Side-chain replacements in an antibody Fv against an LprI domain protein

The target is a lysozyme inhibitor LprI N-terminal domain-containing protein from Sphingomonadales.

Target sequence: MFILSLALLAASSTAPDPYICLGTTARAIAELREAGREPEARLLAAQSIWLDQVRPAVPGTADASLIEDARISRIDQPRRAFRRDLKRCLAQTPKPAK

Starting Fv, numbered sequentially along each chain: VH: QVQLVQSGSELKKPGASVKVSCKASGYTFTDYYMHWVRQAPGQGLEWMGWIDAETGEITYADDFKGRFVFSLDTSVSTAYLQISSLKAEDTAVYYCARLLTSSAPKAYWGQGTLVTVSS VL: DIVMTQSPLSLPVTPGEPASISCKSSQSLLYEDNGRNSLAWYLQKPGQSPQLLIYWGSFRASGVPDRFSGSGSGTDFTLKISRVEAEDVGVYYCKQSKKGIAFGQGTKLEIK

Predicted structure:
Amino acid sequence: MFILSLALLAASSTAPDPYICLGTTARAIAELREAGREPEARLLAAQSIWLDQVRPAVPGTADASLIEDARISRIDQPRRAFRRDLKRCLAQTPKPAK
Amino acid sequence: QVQLVQSGSELKKPGASVKVSCKASGYTFTDYYMHWVRQAPGQGLEWMGWIDAETGEITYADDFKGRFVFSLDTSVSTAYLQISSLKAEDTAVYYCARLLTSSAPKAYWGQGTLVTVSS
Amino acid sequence: DIVMTQSPLSLPVTPGEPASISCKSSQSLLYEDNGRNSLAWYLQKPGQSPQLLIYWGSFRASGVPDRFSGSGSGTDFTLKISRVEAEDVGVYYCKQSKKGIAFGQGTKLEIK
Repeated sequence: MFILSLALLAASSTAPDPYICLGTTARAIAELREAGREPEARLLAAQSIWLDQVRPAVPGTADASLIEDARISRIDQPRRAFRRDLKRCLAQTPKPAK
Repeated sequence: QVQLVQSGSELKKPGASVKVSCKASGYTFTDYYMHWVRQAPGQGLEWMGWIDAETGEITYADDFKGRFVFSLDTSVSTAYLQISSLKAEDTAVYYCARLLTSSAPKAYWGQGTLVTVSS
Repeated sequence: DIVMTQSPLSLPVTPGEPASISCKSSQSLLYEDNGRNSLAWYLQKPGQSPQLLIYWGSFRASGVPDRFSGSGSGTDFTLKISRVEAEDVGVYYCKQSKKGIAFGQGTKLEIK
């Protein structure tokens, strides 16, 4: 049920997939914490914004579960590709509405 | 097979310097931090800090800021610990370690290098 | 800084007997956003380098027998061995990674 295909509304090839970016930022946060580092506020905020983009597509899923699912989807990505995705996801985080 | 192989034991006099090497194999060296951990004789483990093998970024634990320097040679997948102005209290086994990450929940330790500082 | 305190510091056991080691941190190791604790357990057998047993408070590392289990959250953590074997002899360390990294003082498990 909770699937959903995410053909994603045809987002352009230059727009990052919110689920990928939620997972990518969550993986980055986890890796920093395991090294004993405090994630920067910008990284934590980016994860929160990407979560807001994903949440409507999976109603009824707890935030922590959604973050963890997304993180798991990215843990097998080779590190070079992961770092490129992270840079893109941070650079293209939607600005918060006012 | 992931391996971390350290250089052999060292006997030094106070005031000298030492450089311990840690050669990594079995994984992409630049993908992980390298940690250094000290264990004085009969004592517990002390974390000294890490170096990011991709970027060269370093964090030292507070007690190890100063005479302790981490470095890399990525062309030979090797991390180094240099200790200058050696003191008798630097006598210890020094370990390099690749500690767990969320993408690789395993840890690998070198065999340790005994550095003895004695007049 | 986060101080890690283990008890007991010495733990003699008869083979086949259960063992329990406590680790307390001076600050919470829990990350509220994902429910993880930045707490690991290591074993250093005599003459060997440390080896990872447990990560995130309760997850067994690859190859670790299921007689080892970790529990607890926040500031209070426990490592249990349901039935101690001779190969379990060594020093057990807890380690936090929430603010820098710090090890507990170690608990020496010995056969009586």

Every structure and change in binding here is predicted, not measured.

Next to the starting design, the VH Thr101Lys, VH Ser102Lys and VL Tyr31Asp variant is predicted to bind far worse. Originally, VH Thr101 grazes the target's Glu34, the VH Ser102 backbone hydrogen-bonds to it, and VL Tyr31 lies against target Arg33. The variant cannot be placed reliably, but two lysines near the target's arginines may outweigh any attraction to Glu34.

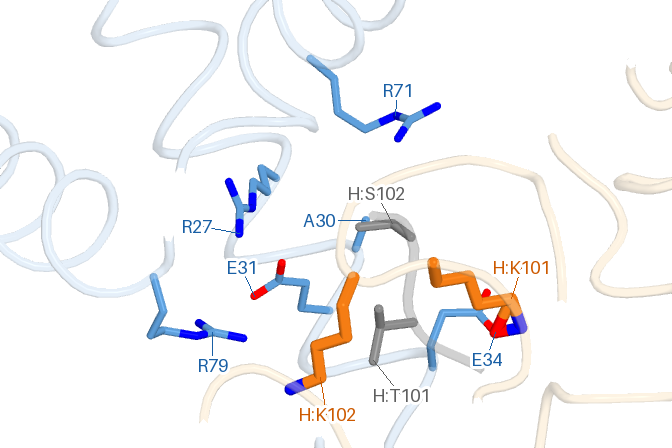
VH Ser102Lys and Thr101Lys near target Glu31, Glu34 and Arg71, with old side chains gray, new ones orange and target residues blue. The close-ups each come from a single predicted structure, whose polar contacts are dashed; the text counts only contacts that most of the models share.

Combining VH Tyr33Leu, Thr101Lys and Ser102Ile is likely a major setback, with no dependable pose. VH Tyr33 touches target Ala35 and Arg37 and hydrogen-bonds to the latter. Leucine lacks both its ring and its hydroxyl, though the recurring lysine is also suspect.

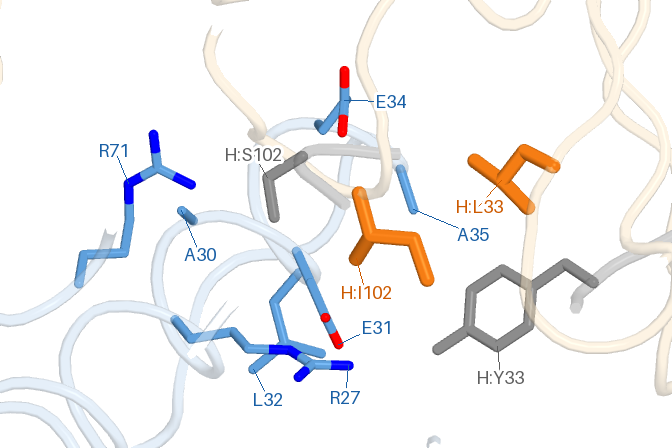
VH Ser102Ile and Tyr33Leu near target Glu31, Glu34 and Ala35.

Following VH Leu100Ala, Thr101Leu and Ser102Thr, the binder is expected to bind much more tightly. VH Leu101 takes over both the packing and the backbone hydrogen bond at target Glu34, while VH Ala100 and Thr102 make only light contact. New hydrogen bonds join VH Ser103 to target Asp76 and VL Asp33 to target Gln47. The CDR-H3 loop seems to seat better as a whole, and this becomes the working design.

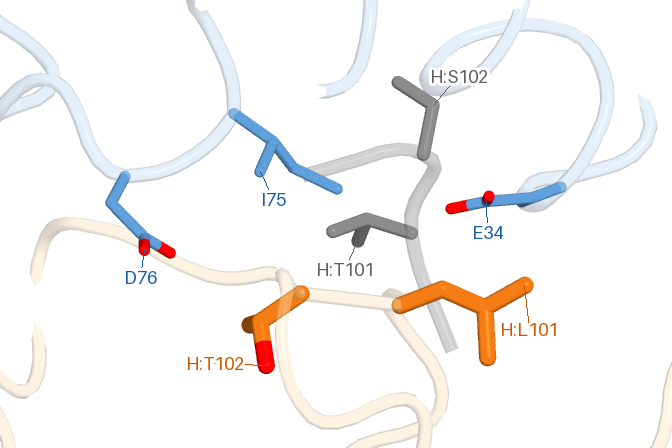
VH Ser102Thr and Thr101Leu with target Glu34, Ile75 and Asp76, the old binder overlaid on the new pose.

Against that working design, the VH Thr30Tyr, VH Tyr33Asn and VL Asn34Tyr variant has far weaker predicted binding and no clear pose. Asparagine is probably too short to reproduce the VH Tyr33 bond to target Arg37. The new tyrosines also add bulk where VH Thr30 and VL Asn34 only skim the target.

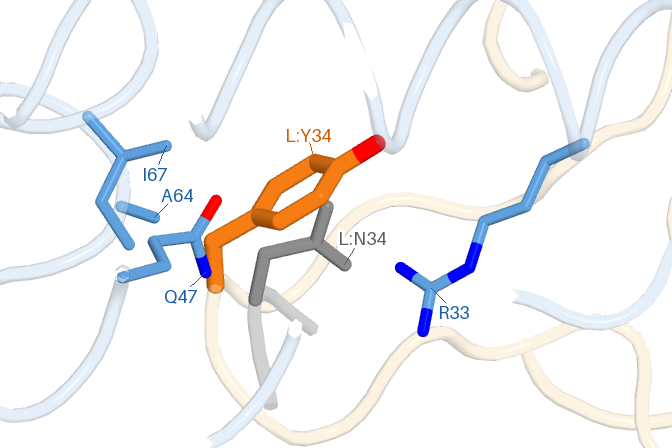
VL Asn34Tyr near target Arg33, Ala64 and Ile67, overlaid on the earlier pose.

VH Trp50Tyr with VL Tyr31Gly and Asp33Ser is likely a large step back. VH Trp50 covers target Ala35 and Arg37 and hydrogen-bonds to the Ala35 backbone, a geometry tyrosine may not match. The VL replacements remove both the ring and the salt bridge holding target Arg33, and no reliable pose emerges.

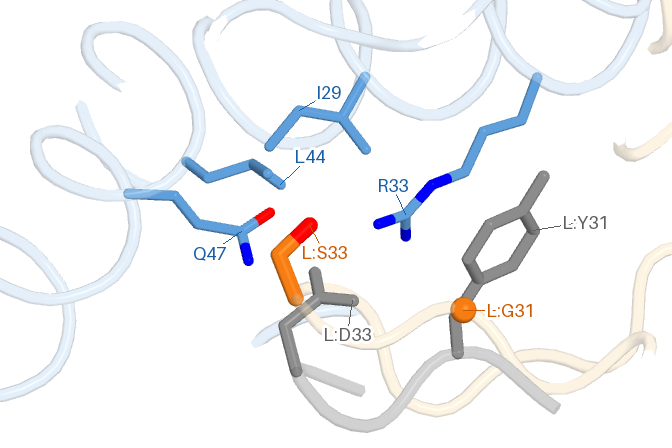
VL Asp33Ser and Tyr31Gly near target Arg33 and Gln47, overlaid on the earlier pose.

After VH Tyr33Phe, VH Leu101Phe and VL Arg36Ile, binding is expected to be much weaker. VH Phe33 keeps target Ala35 but has no hydroxyl for Arg37, and VL Ile36 trades a salt bridge to target Glu68 for contact with Ala64. The pose shifts, losing the bonds to target Asp76 and Gln47. New bonds, including one from the VH Phe101 backbone to target Arg71, apparently fail to compensate.

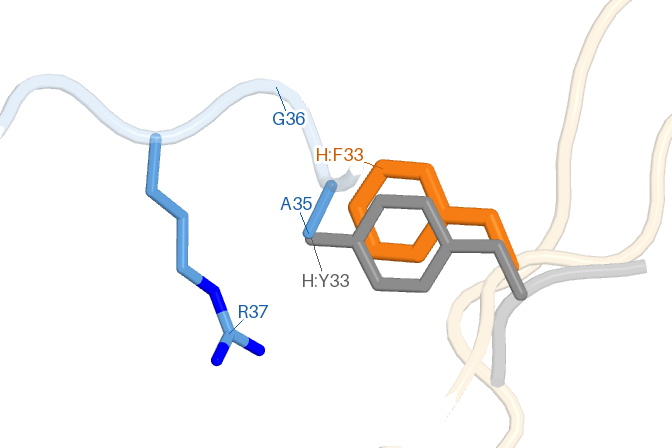
VH Tyr33Phe with target Ala35, Gly36 and Arg37, the old binder overlaid on the new pose.

Compared with the working design, the VH Glu54Lys, VL Tyr31Gly and VL Arg36Leu variant is modelled as binding far worse, with no settled pose. VH Glu54 pairs with target Arg79 and Arg83, so lysine there would swap attraction for repulsion. The ring against target Arg33 and the charge facing Glu68 also disappear.

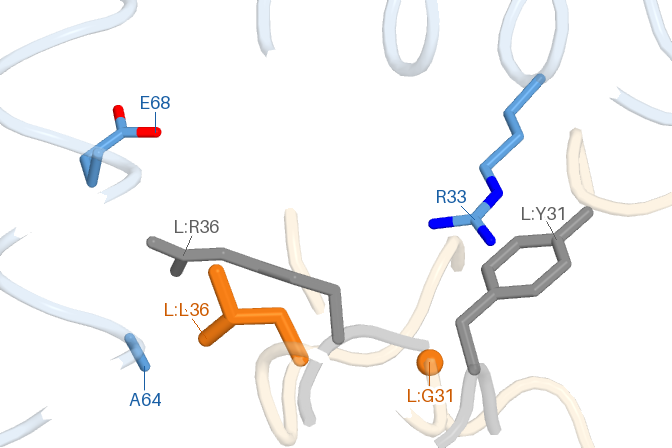
VL Arg36Leu and Tyr31Gly near target Arg33 and Glu68, overlaid on the earlier pose.

VH Leu101Val with VL Asn34Thr and Arg36Gln is likely a setback. VH Val101 contacts target Ala30 instead of Glu34, and VL Thr34 settles against target Ile67. VL Gln36 hydrogen-bonds to the target's Ala64 backbone, but being neutral it cannot keep the Glu68 salt bridge. The pose moves and sheds bonds to target Asp76, Gln47 and the Arg33 backbone, plausibly costing more than it gains.

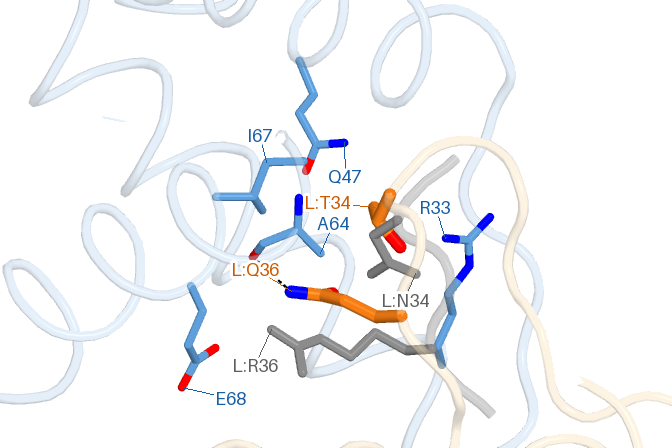
VL Arg36Gln and Asn34Thr with target Ala64, Ile67 and Glu68.

Following VH Asp52Met, VH Leu101Ala and VL Ser97Gly, the binder is predicted to hold much less tightly. Methionine cannot replace the VH Asp52 salt bridge to target Arg79, and the other two replacements trim side chains that flank target Glu34. The new contacts are uncertain, so any of these could matter.

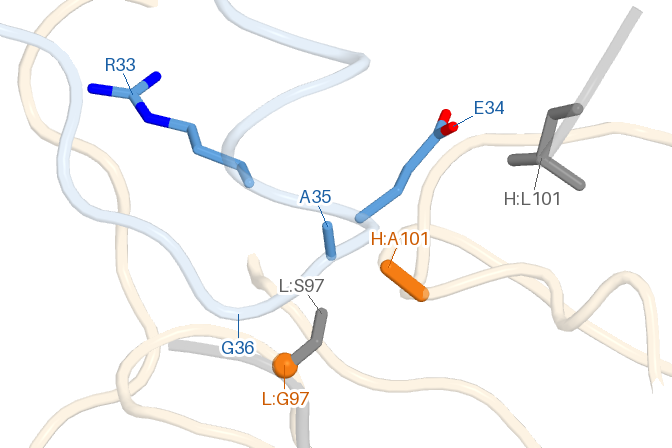
VH Leu101Ala and VL Ser97Gly near target Arg33 and Glu34, overlaid on the earlier pose.

Beside the working design, the VH Asp52Ser, VL Tyr31Val and VL Ile101Thr variant is computed to bind far worse and has no trustworthy pose. It gives up an acid at target Arg79 and the ring at Arg33. Threonine also offers target Ala35 less nonpolar surface than VL Ile101 does.

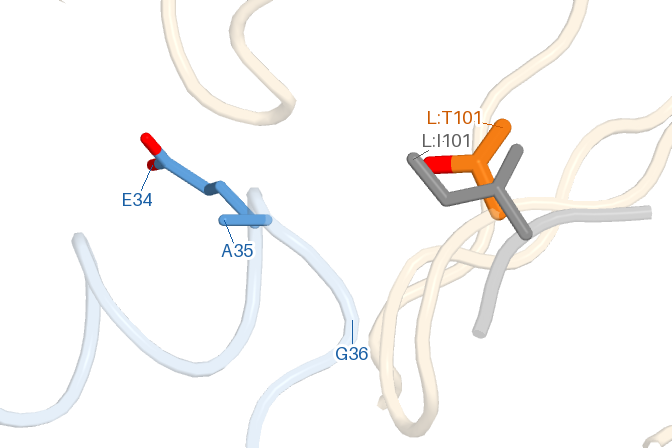
VL Ile101Thr near target Glu34, Ala35 and Gly36, overlaid on the earlier pose.

VH Glu57Lys with VL Tyr31Val and Ser97Phe is likely a heavy loss, again without a reliable placement. Lysine reverses the charge that pairs with target Arg37. VL Ser97 hydrogen-bonds to the target's Arg33 backbone beside Glu34, where phenylalanine may not fit, and the VL Tyr31 ring is gone too.

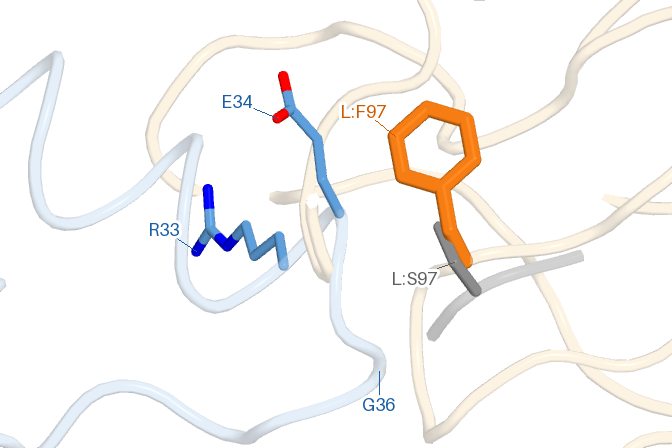
VL Ser97Phe near target Arg33, Glu34 and Gly36, overlaid on the earlier pose.

With VH Trp50Thr, VH Leu101Met and VL Asp33Tyr, binding is expected to weaken sharply, and the pose is unresolved. Threonine is probably too small to span target Ala35 and Arg37 as tryptophan does. Tyrosine puts a bulky neutral ring where VL Asp33 links target Arg33 and Gln47.

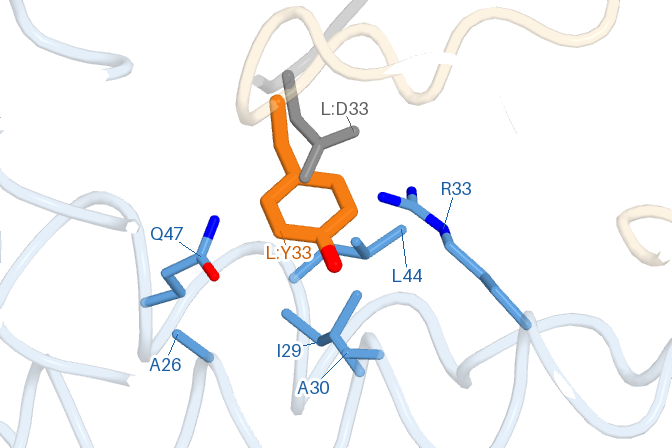
VL Asp33Tyr near target Arg33, Leu44 and Gln47, overlaid on the earlier pose.

Next to the working design, the VL Asp33Glu, Gly100Ala and Ile101Trp variant is predicted to bind far worse, with no convincing pose. Glutamate keeps the charge but lengthens the reach. VL Gly100 bonds backbone to backbone with target Gly36, and VL Ile101 rests against target Ala35, so added bulk may spoil that close approach.

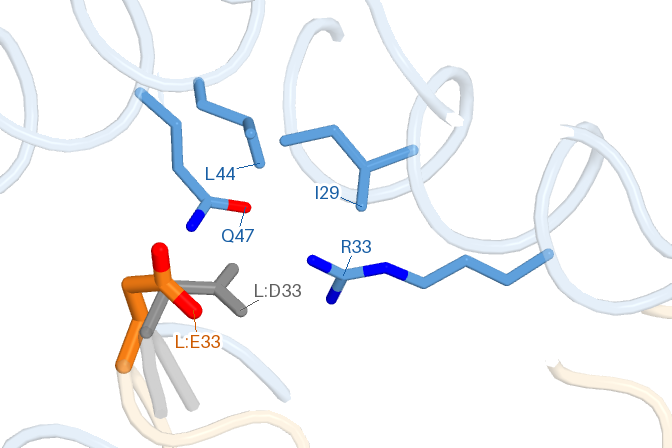
VL Asp33Glu near target Arg33 and Gln47, overlaid on the earlier pose.

VH Leu101Val with VL Asn34Thr and Gly35Glu is likely a large improvement. VL Glu35 contacts target Ala64, where glycine had no steady contact, and VL Thr34 stays peripheral. VH Val101 only brushes target Glu34, but VH Thr102 now nestles against target Ala30 and Glu34 and bonds to Arg71 through its backbone. These gains seem to outweigh lost bonds to target Asp76 and the Arg33 backbone, and lost VL Trp56 packing at Arg71.

The same valine and threonine fared worse alongside VL Arg36Gln, so keeping VL Arg36, adding VL Glu35, or both probably makes the difference. This becomes the working design.

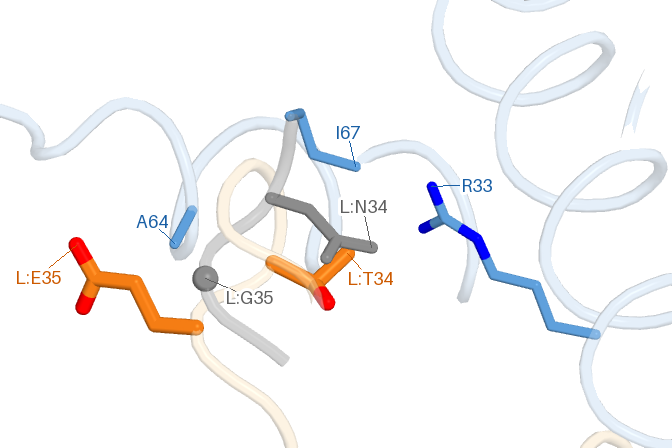
VL Asn34Thr and Gly35Glu with target Arg33, Ala64 and Ile67.

Following VH Glu54Asp, VL Arg36Gln and VL Gly100Met, the binder is expected to bind much less tightly. The shorter VH Asp54 keeps target Arg83 but loses Arg79. VL Gln36 forfeits the salt bridge to target Glu68, and VL Met100 loses the backbone bond to target Gly36. The VH Trp50 bond to target Ala35 also goes, and VL Glu35 leaves target Ala64 and sits near the like-charged Asp63.

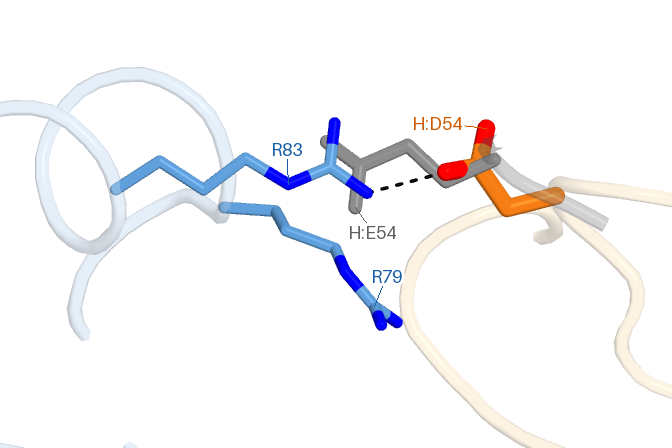
VH Glu54Asp with target Arg79 and Arg83.

The best design overall carries VH Leu100Ala, Thr101Val and Ser102Thr with VL Asn34Thr and Gly35Glu. It has a confidently modelled interface and is predicted to bind far better than the start.

Final sequence: VH: QVQLVQSGSELKKPGASVKVSCKASGYTFTDYYMHWVRQAPGQGLEWMGWIDAETGEITYADDFKGRFVFSLDTSVSTAYLQISSLKAEDTAVYYCARLAVTSAPKAYWGQGTLVTVSS VL: DIVMTQSPLSLPVTPGEPASISCKSSQSLLYEDTERNSLAWYLQKPGQSPQLLIYWGSFRASGVPDRFSGSGSGTDFTLKISRVEAEDVGVYYCKQSKKGIAFGQGTKLEIK

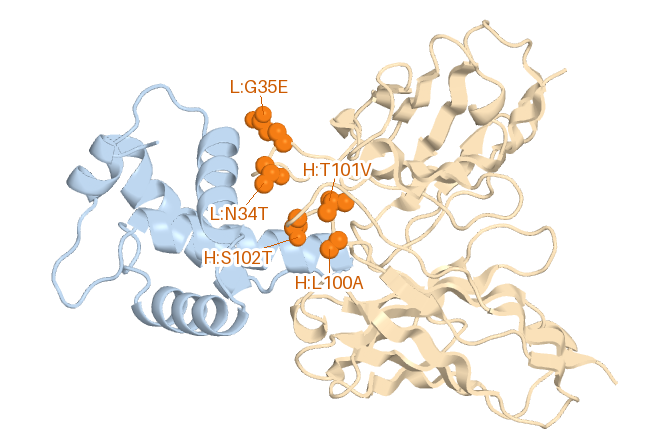
The whole final complex, with the target pale blue, the binder pale orange and changed side chains as orange spheres.

Since every variant changes three residues, preferences at single positions remain inferences. The predictions favor acids facing the target's arginines: VH Glu54 for Arg79 and Arg83, VH Glu57 for Arg37, and VL Asp33 for Arg33. They favor aromatics there too, with VL Tyr31 against Arg33 and the hydrogen-bonding VH Tyr33 and Trp50 over Ala35 and Arg37.

Target Glu68 is best met by VL Arg36, Gly36 by VL Gly100, and Ala64 by VL Glu35. Around target Glu34, the predictions favor compact, neutral Ala, Val and Thr at VH 100 to 102, with VL Trp56 supplying a hydrogen bond. They argue against lysines near the target's arginines, stripping the aromatic side chains, and crowding the target's Ala35 and Gly36.